User: The target is a TonB C-terminal domain-containing protein from Sphaerotilaceae.

Target sequence: MFERNKGAIYALYNRALREDPSLQGKVVLELKIAPAGDVVGVRIVSSELHASELEGKLLARVRQFDFGAKDVEQMVVSWPVDFLPS

Starting binder: ELRLTLESPPEEFRRFRPEAFAPAARIRERGGSEEEYREALVEAALRVLVLQMSFLRRQLDEFWARQQQ

Backbone model:
């Protein structure tokens, strides 16, 4: 539990966001979720990030999520993901 | 197919956590490259995504619970 420099870390984070606005904004994803709960498709519908590396990693991470089995047909979900500035 | 449009999660789920930024801060302290620093910032953003995905799962569970009534 090392919390002594939280203020300094937060200040560094805020400075990084001012210098690179692509680390903040809204991304709207479209997910296809199979009845088993696994993600079988994901794409970016719109993005304010304009950072291809981050966007690619977002897609890869979303594909790994498990929503749990439901007694429904495949779902197509429009999901806004926000990255707030401090 | 079933189509849903969800709302953005509450602010507490969208906020960067200071702990996720700690690796980037250490890179700055030791004079690491800009490339190393940017990669650490991207990883911090991915941790925020994971938090928001947990909220999304909860919204879908609640939706399906209502459908079972």

Model: All structures and outcomes here are computed predictions, and none has been checked by experiment.

User: The first variant is L41A/V50W/L60Q. In the binder's second helix, Leu41 touches target Ala16 and Leu23, Val50 touches target Arg61, and Leu60 touches target Phe67. What happens?

Model: It scores far below the starting design, which remains the running best. No reliable binding arrangement emerges, so the new contacts are unknown. Shrinking one hydrophobic side chain, enlarging another and making a third polar could each disturb the fit.

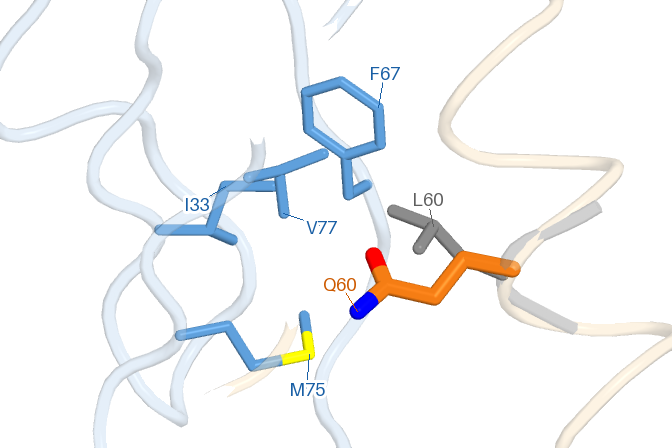
L60Q laid onto the earlier pose near target Ile33, Phe67, Met75 and Val77, with the old side chain gray, the new one orange and target residues blue. The close-ups each come from a single predicted structure, whose polar contacts are dashed; a bond that most other predictions lack is treated as absent in the text.

User: What about L2W/R14Y/V42T? Binder Leu2 lies against target Met75, Arg14 forms a salt bridge with target Asp82, and Val42 meets target Lys57.

Model: The modelled interface is about as good as before, so the start stays. Trp2 adds target Val72 and keeps its backbone hydrogen bonds, Thr42 adds target Leu54, and Tyr14 only grazes Asp82. The added packing may offset the lost salt bridge.

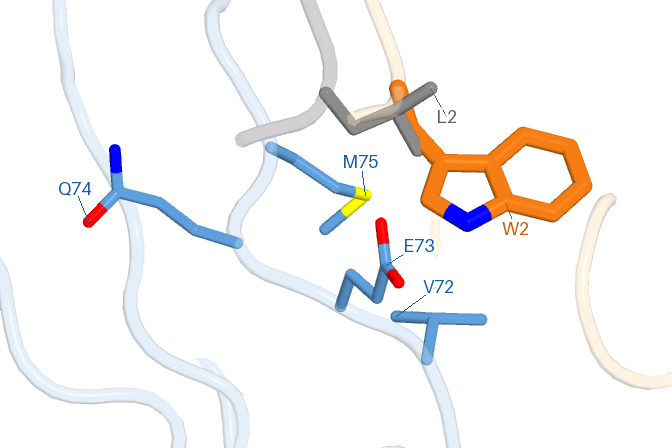
L2W beside target Val72, Glu73, Gln74 and Met75.

User: Next is A45K/V50L, both in the second helix. Binder Ala45 rests on target Leu54 and Phe83, and Val50 on target Arg61.

Model: This scores far above the start and becomes the running best. The binder shifts its pose. Lys45 lies along target Tyr13 and Leu17 and hydrogen-bonds to Ser86, while Leu50 meets target Lys6 and Tyr10. The longer side chains probably seat the helix against the target's N-terminal helix, with lysine supplying both a hydrocarbon stem and a polar tip.

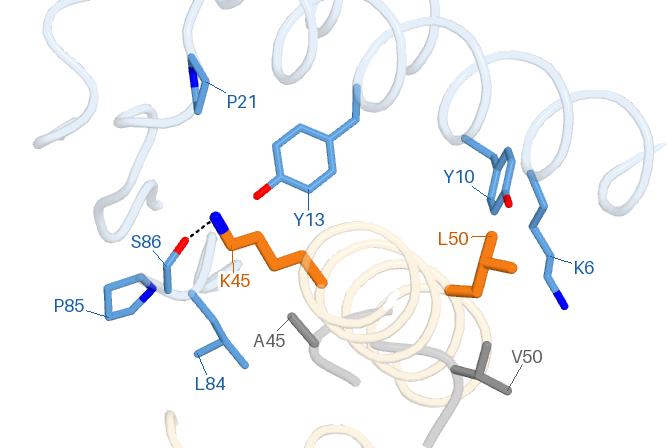
A45K/V50L, with the old binder laid onto the new pose, near target Lys6, Tyr10, Tyr13 and Ser86.

User: And V42I/L60V? Binder Val42 now brushes target Asn14 and Leu17, while Leu60 sits among target Ile33, Phe67, Met75 and Val77.

Model: It scores level with the running best and is not kept. Ile42 reaches target Arg18, and Val60 retains its neighbours except Val77. That hydrophobic patch seems to accept a smaller nonpolar residue.

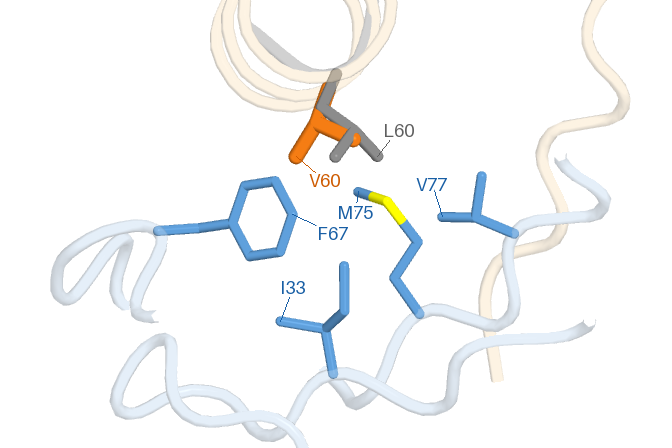
L60V among target Ile33, Phe67, Met75 and Val77.

User: How does L41F/W64Y fare? Binder Leu41 hardly reaches target Ser86, and Trp64 covers target Ile33, Phe67, Lys70 and Met75.

Model: The modelled interface deteriorates sharply, so both are dropped. Phe41 rests against Ser86. Tyr64 picks up target Val72 but leaves Ile33 and Phe67, and binder Lys45 loses target Tyr13. The smaller ring may fill its site poorly, or Phe41 may disturb nearby Lys45.

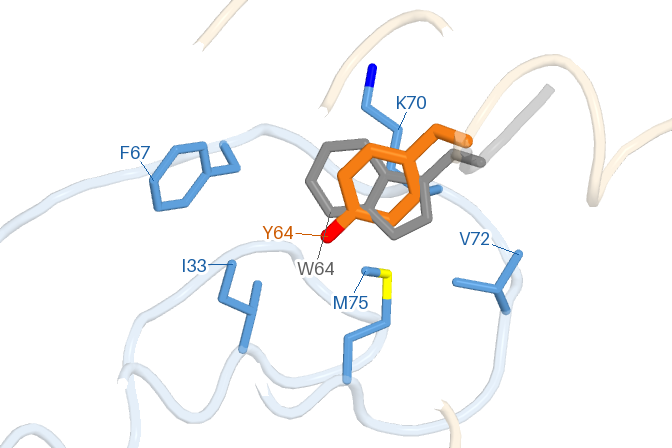
W64Y near target Ile33, Phe67, Lys70, Val72 and Met75.

User: Consider E7Q/K45R. Binder Glu7, in a loop, skims target Pro80, and Lys45 contacts target Tyr13, Leu17 and Ser86.

Model: The score hardly moves, and the running best stands. Gln7 remains peripheral. Arg45 gives up Tyr13 but hydrogen-bonds to the target backbone at Pro21, Leu23 and Leu84. Either long, positively charged residue appears to suit this spot.

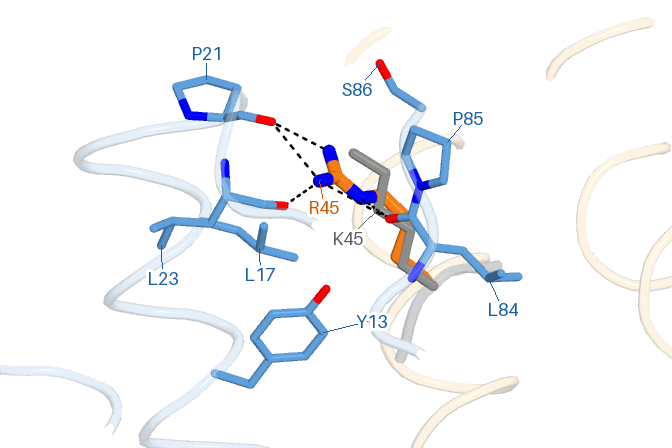
K45R among target Tyr13, Leu17, Pro21, Leu23, Leu84 and Ser86.

User: What of P18A/L50D? Pro18, in the binder's first helix, has no lasting target contact, and Leu50 lies against target Lys6 and Tyr10.

Model: This variant falls far below the running best. Ala18 also stays clear of the target. Asp50 forms a salt bridge with Lys6 but loses Tyr10. The charge pair probably cannot replace hydrophobic packing, although removing the proline could also alter the binder's shape.

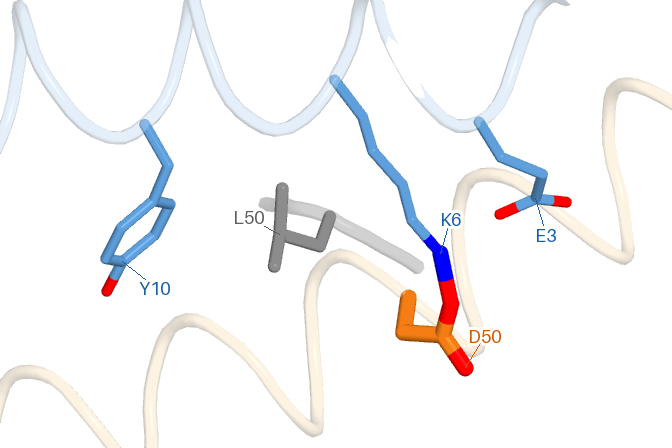
L50D near target Glu3, Lys6 and Tyr10.

User: Then comes L4I/Q52K/L56F. Leu4, on the binder's strand, touches target Met75 and Val77. Binder Gln52 touches target Val81 and hydrogen-bonds to the Asp82 backbone, and Leu56 meets target Trp79.

Model: There is a large deterioration in the modelled interface, and nothing carries forward. Ile4 keeps its backbone bonds but loses Met75. Lys52 gains a salt bridge to Asp82 but leaves Val81, and Phe56 still meets Trp79. Poorer packing along the target's strand is plausible, though no single mutation can be blamed.

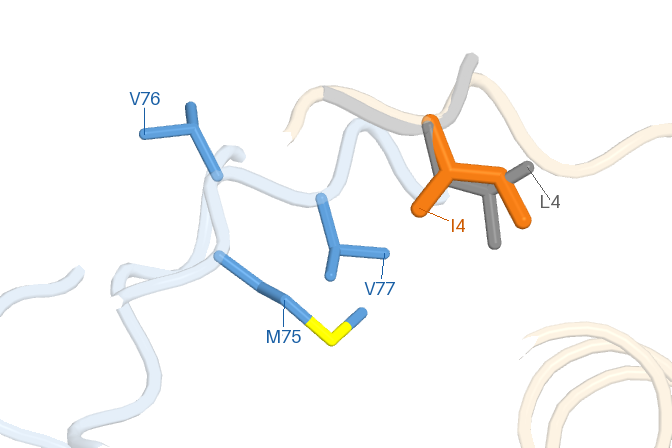
L4I beside target Met75, Val76 and Val77.

User: What about E7S/K45A/L50V? Binder Glu7 grazes target Pro80, Lys45 contacts target Tyr13, Leu17 and Ser86, and Leu50 contacts target Lys6 and Tyr10.

Model: It scores far below the running best and is discarded. The pose shifts, returning Ala45 to target Leu54 and Phe83 and Val50 to target Arg61, as in the start. Ser7 still only grazes Pro80, so the reversion of the other pair is the likely cause.

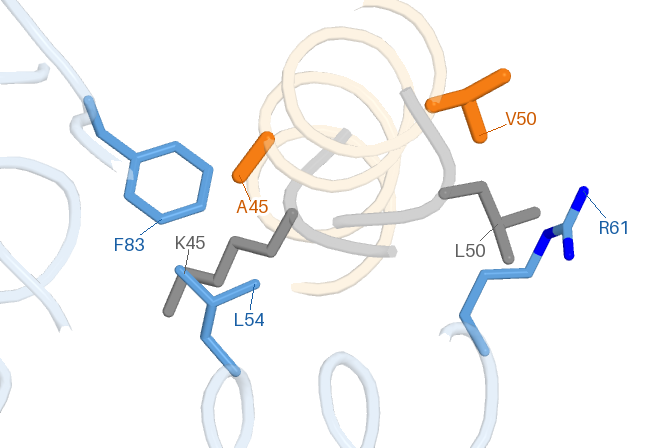
K45A/L50V, with the old binder laid onto the new pose, near target Leu54, Arg61 and Phe83.

User: Next is L46V/L60V/W64R. Binder Leu46 touches target Tyr10, Tyr13 and Asn14. Leu60 and Trp64 share target Ile33, Phe67 and Met75, with Trp64 also reaching Lys70.

Model: The modelled interface improves, making this the running best. Val46 keeps the same neighbours, and Val60 touches target Ile33, Phe67 and Val77. Arg64 hydrogen-bonds to the target backbone at Pro35, Phe67 and Gly68 while lying against Lys70, Val72 and Met75. Arginine suits exposed loop carbonyls, which may explain the gain, but its effect is not isolated.

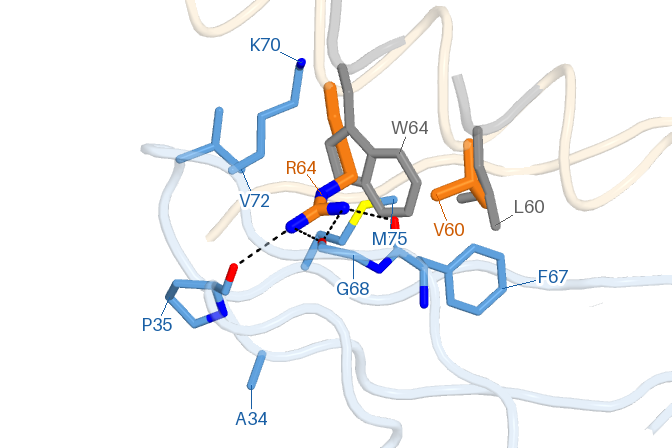
W64R/L60V near target Pro35, Phe67, Gly68, Lys70, Val72 and Met75.

User: And F13V/Q52K? Phe13, in the binder's first helix, touches target Leu84. Gln52 contacts target Val81 and the Asp82 backbone.

Model: That scores below the running best, so neither stays. Val13 has no lasting target contact, and Lys52 trades its former partners for a hydrogen bond to the target Pro80 backbone. Valine is probably too short. Both variants containing Lys52 lose Val81 and score lower, though each carries other mutations.

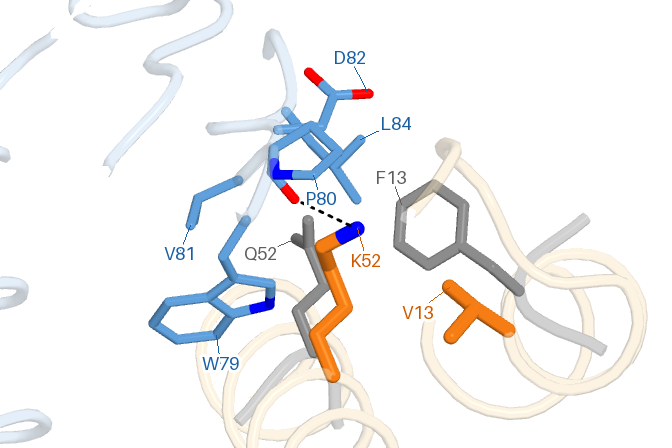
Q52K/F13V near target Pro80, Val81, Asp82 and Leu84.

User: How about K45A/V46L/V60L? Binder Lys45 contacts target Tyr13, Leu17 and Ser86, Val46 target Tyr10, Tyr13 and Asn14, and Val60 target Ile33, Phe67 and Val77.

Model: The modelled interface deteriorates greatly, and the running best is unchanged. The pose moves: Ala45 returns to target Leu54 and Phe83, Leu46 brushes target Lys57, and Leu60 keeps only Phe67. Both leucines were compatible with the favored pose earlier, so losing Lys45 is the likeliest cause, even with Leu50 still present.

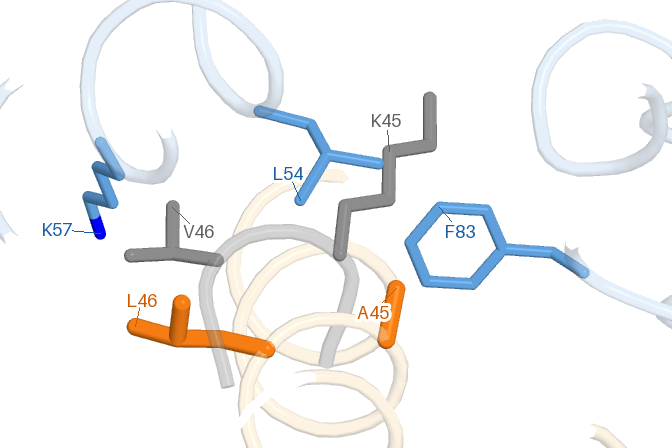
K45A/V46L, with the old binder laid onto the new pose, near target Leu54, Lys57 and Phe83.

User: What does L4S/V48N do? Binder Leu4 touches target Met75 and Val77 and pairs its backbone with Val76 and Ser78. Binder Val48 touches target Leu84.

Model: It lands far below the running best and is set aside. Ser4 keeps the backbone bonds but loses the side-chain packing, and Asn48 puts a polar group against Leu84. Strand pairing alone seems insufficient, though either loss of hydrophobic character could matter.

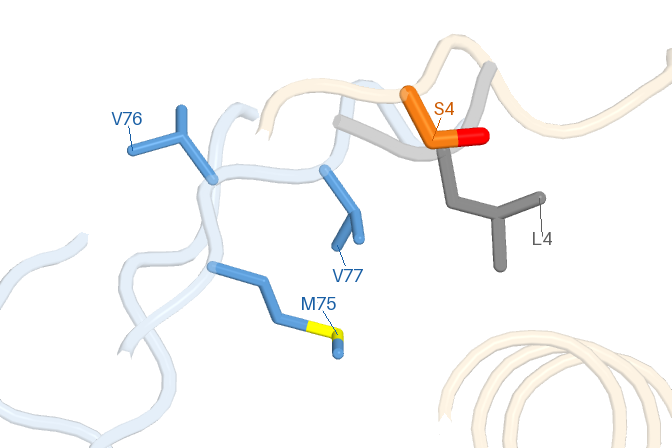
L4S beside target Met75, Val76 and Val77.

User: Next is F13M/Q67N. Binder Phe13 rests on target Leu84, and Gln67, at the end of the second helix, on target Val72.

Model: This variant scores above the running best and replaces it. Met13 touches both target Asp82 and Leu84. Asn67 only skims target Asp71 and Val72, but binder Gln69 gains a backbone hydrogen bond with Asp71. Flexible methionine may fit better, or the binder's tail may settle more favorably.

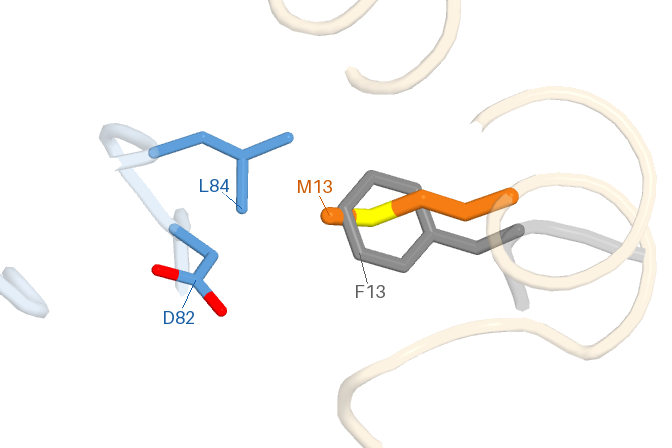
F13M beside target Asp82 and Leu84.

User: And V46G/Q68E? Binder Val46 contacts target Tyr10, Tyr13 and Asn14, and Gln68, in the tail, touches target Lys70.

Model: The score holds steady, so neither is adopted. Gly46 makes only faint contact with those neighbours, while Glu68 forms a salt bridge with Lys70. Either the changes offset each other or neither matters much.

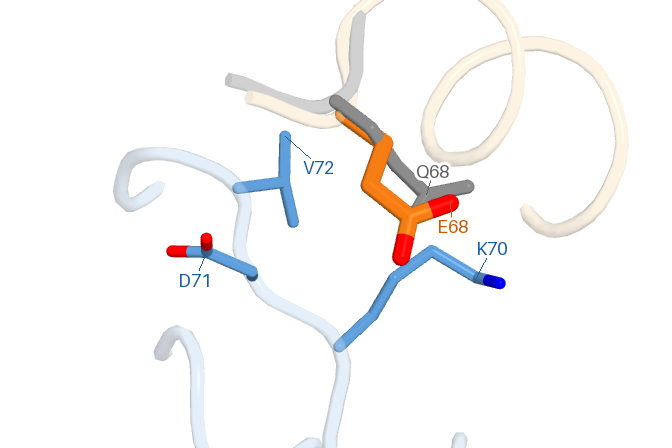
Q68E near target Lys70, Asp71 and Val72.

User: What about E39D/V46G? Binder Glu39 just reaches target Arg18, and Val46 again starts against target Tyr10, Tyr13 and Asn14.

Model: The modelled interface neither improves nor deteriorates appreciably, leaving the running best in place. Asp39 forms a salt bridge with Arg18, and Gly46 loses most of its packing. Position 46 looks tolerant, although both glycine variants gain salt bridges that could mask a cost.

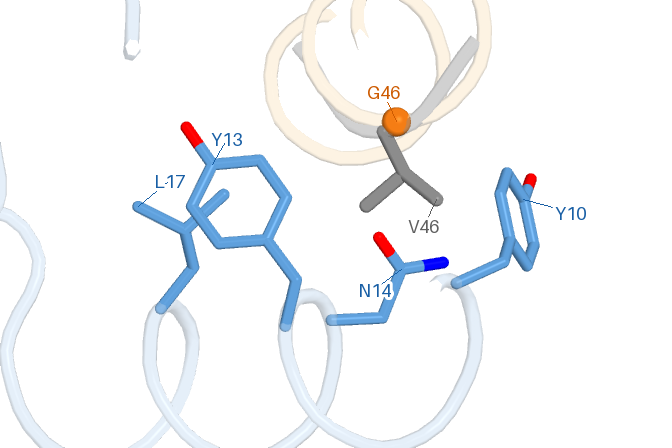
V46G near target Tyr10, Tyr13, Asn14 and Leu17.

User: How does T5D/V42I compare? Thr5, on the binder's strand, touches target Ser78, and Val42 touches target Asn14 and Leu17.

Model: It scores about the same and is not carried forward. Asp5 still meets Ser78, and Ile42 adds target Arg18. As with the earlier Ile42 variant, that extra contact brings no evident benefit.

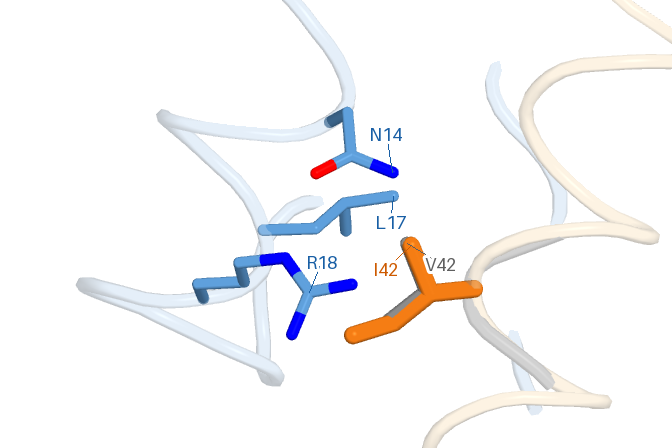
V42I near target Asn14, Leu17 and Arg18.

User: And L2A/L50M? Binder Leu2 touches target Glu73 and Met75 and pairs its backbone with Val76. Leu50 touches target Lys6 and Tyr10.

Model: The result is on a par with the running best, which stays. Ala2 keeps those contacts and adds backbone hydrogen bonds to target Glu73 and Gln74, while Met50 adds target Ile9. Position 2 probably works mainly through its backbone, and methionine preserves the hydrophobic reach at 50.

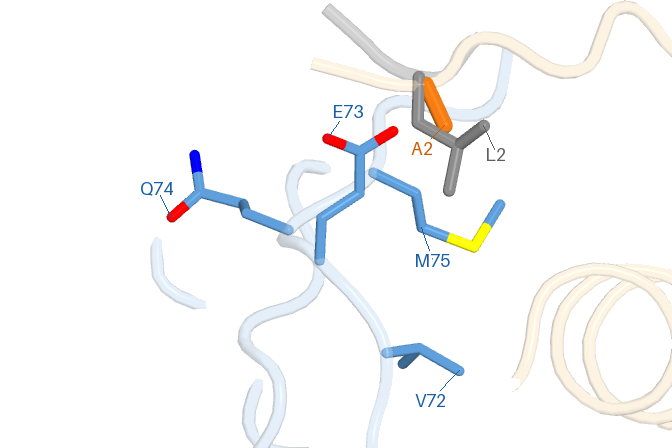
L2A beside target Val72, Glu73, Gln74 and Met75.

User: Which design is best overall?

Model: The one carrying F13M/A45K/L46V/V50L/L60V/W64R/Q67N, which scores far above the start and has a confidently predicted interface.

Final binder: ELRLTLESPPEEMRRFRPEAFAPAARIRERGGSEEEYREALVEAKVRVLLLQMSFLRRQVDEFRARNQQ

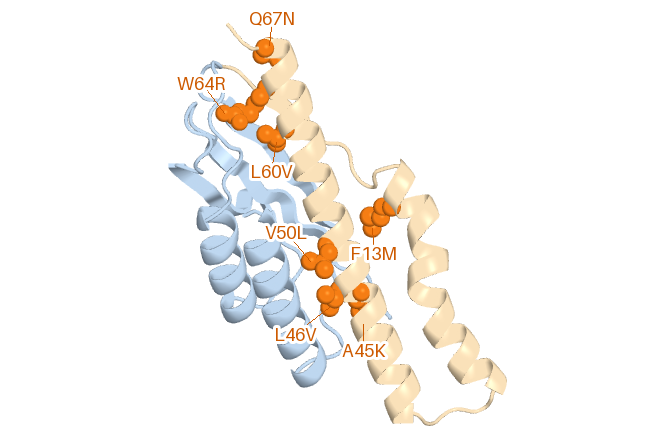
The final complex, with the target pale blue, the binder pale orange and side chains that differ from the start as orange spheres.

User: What does this target want from a binder?

Model: The predictions favor a strand paired with target Val76 and Ser78, with binder Leu4 covering target Met75 and Val77. Alongside it, they favor a helix with lysine or arginine at 45, near target Leu17 and Ser86, and leucine or methionine at 50, against target Lys6 and Tyr10.

Binder Leu49, Met53, Leu56 and Val60 form a hydrophobic face over target Ile9, Phe65, Phe67 and Trp79, though 49 and 53 were never varied. The best design also has Gln52 bonded to the target Asp82 backbone, Arg64 bonded to the target's loop backbones, and Met13 against target Leu84. Binder positions 2, 5, 42 and 46 appear more forgiving.

The predictions argue most clearly against alanine at 45. Aspartate at 50, lysine at 52, serine or isoleucine at 4, valine at 13, asparagine at 48 and tyrosine at 64 also occur only in lower-scoring variants, always with other mutations. A new salt bridge is not predicted to be worth sacrificing well-fitted hydrophobic packing at the center of this interface.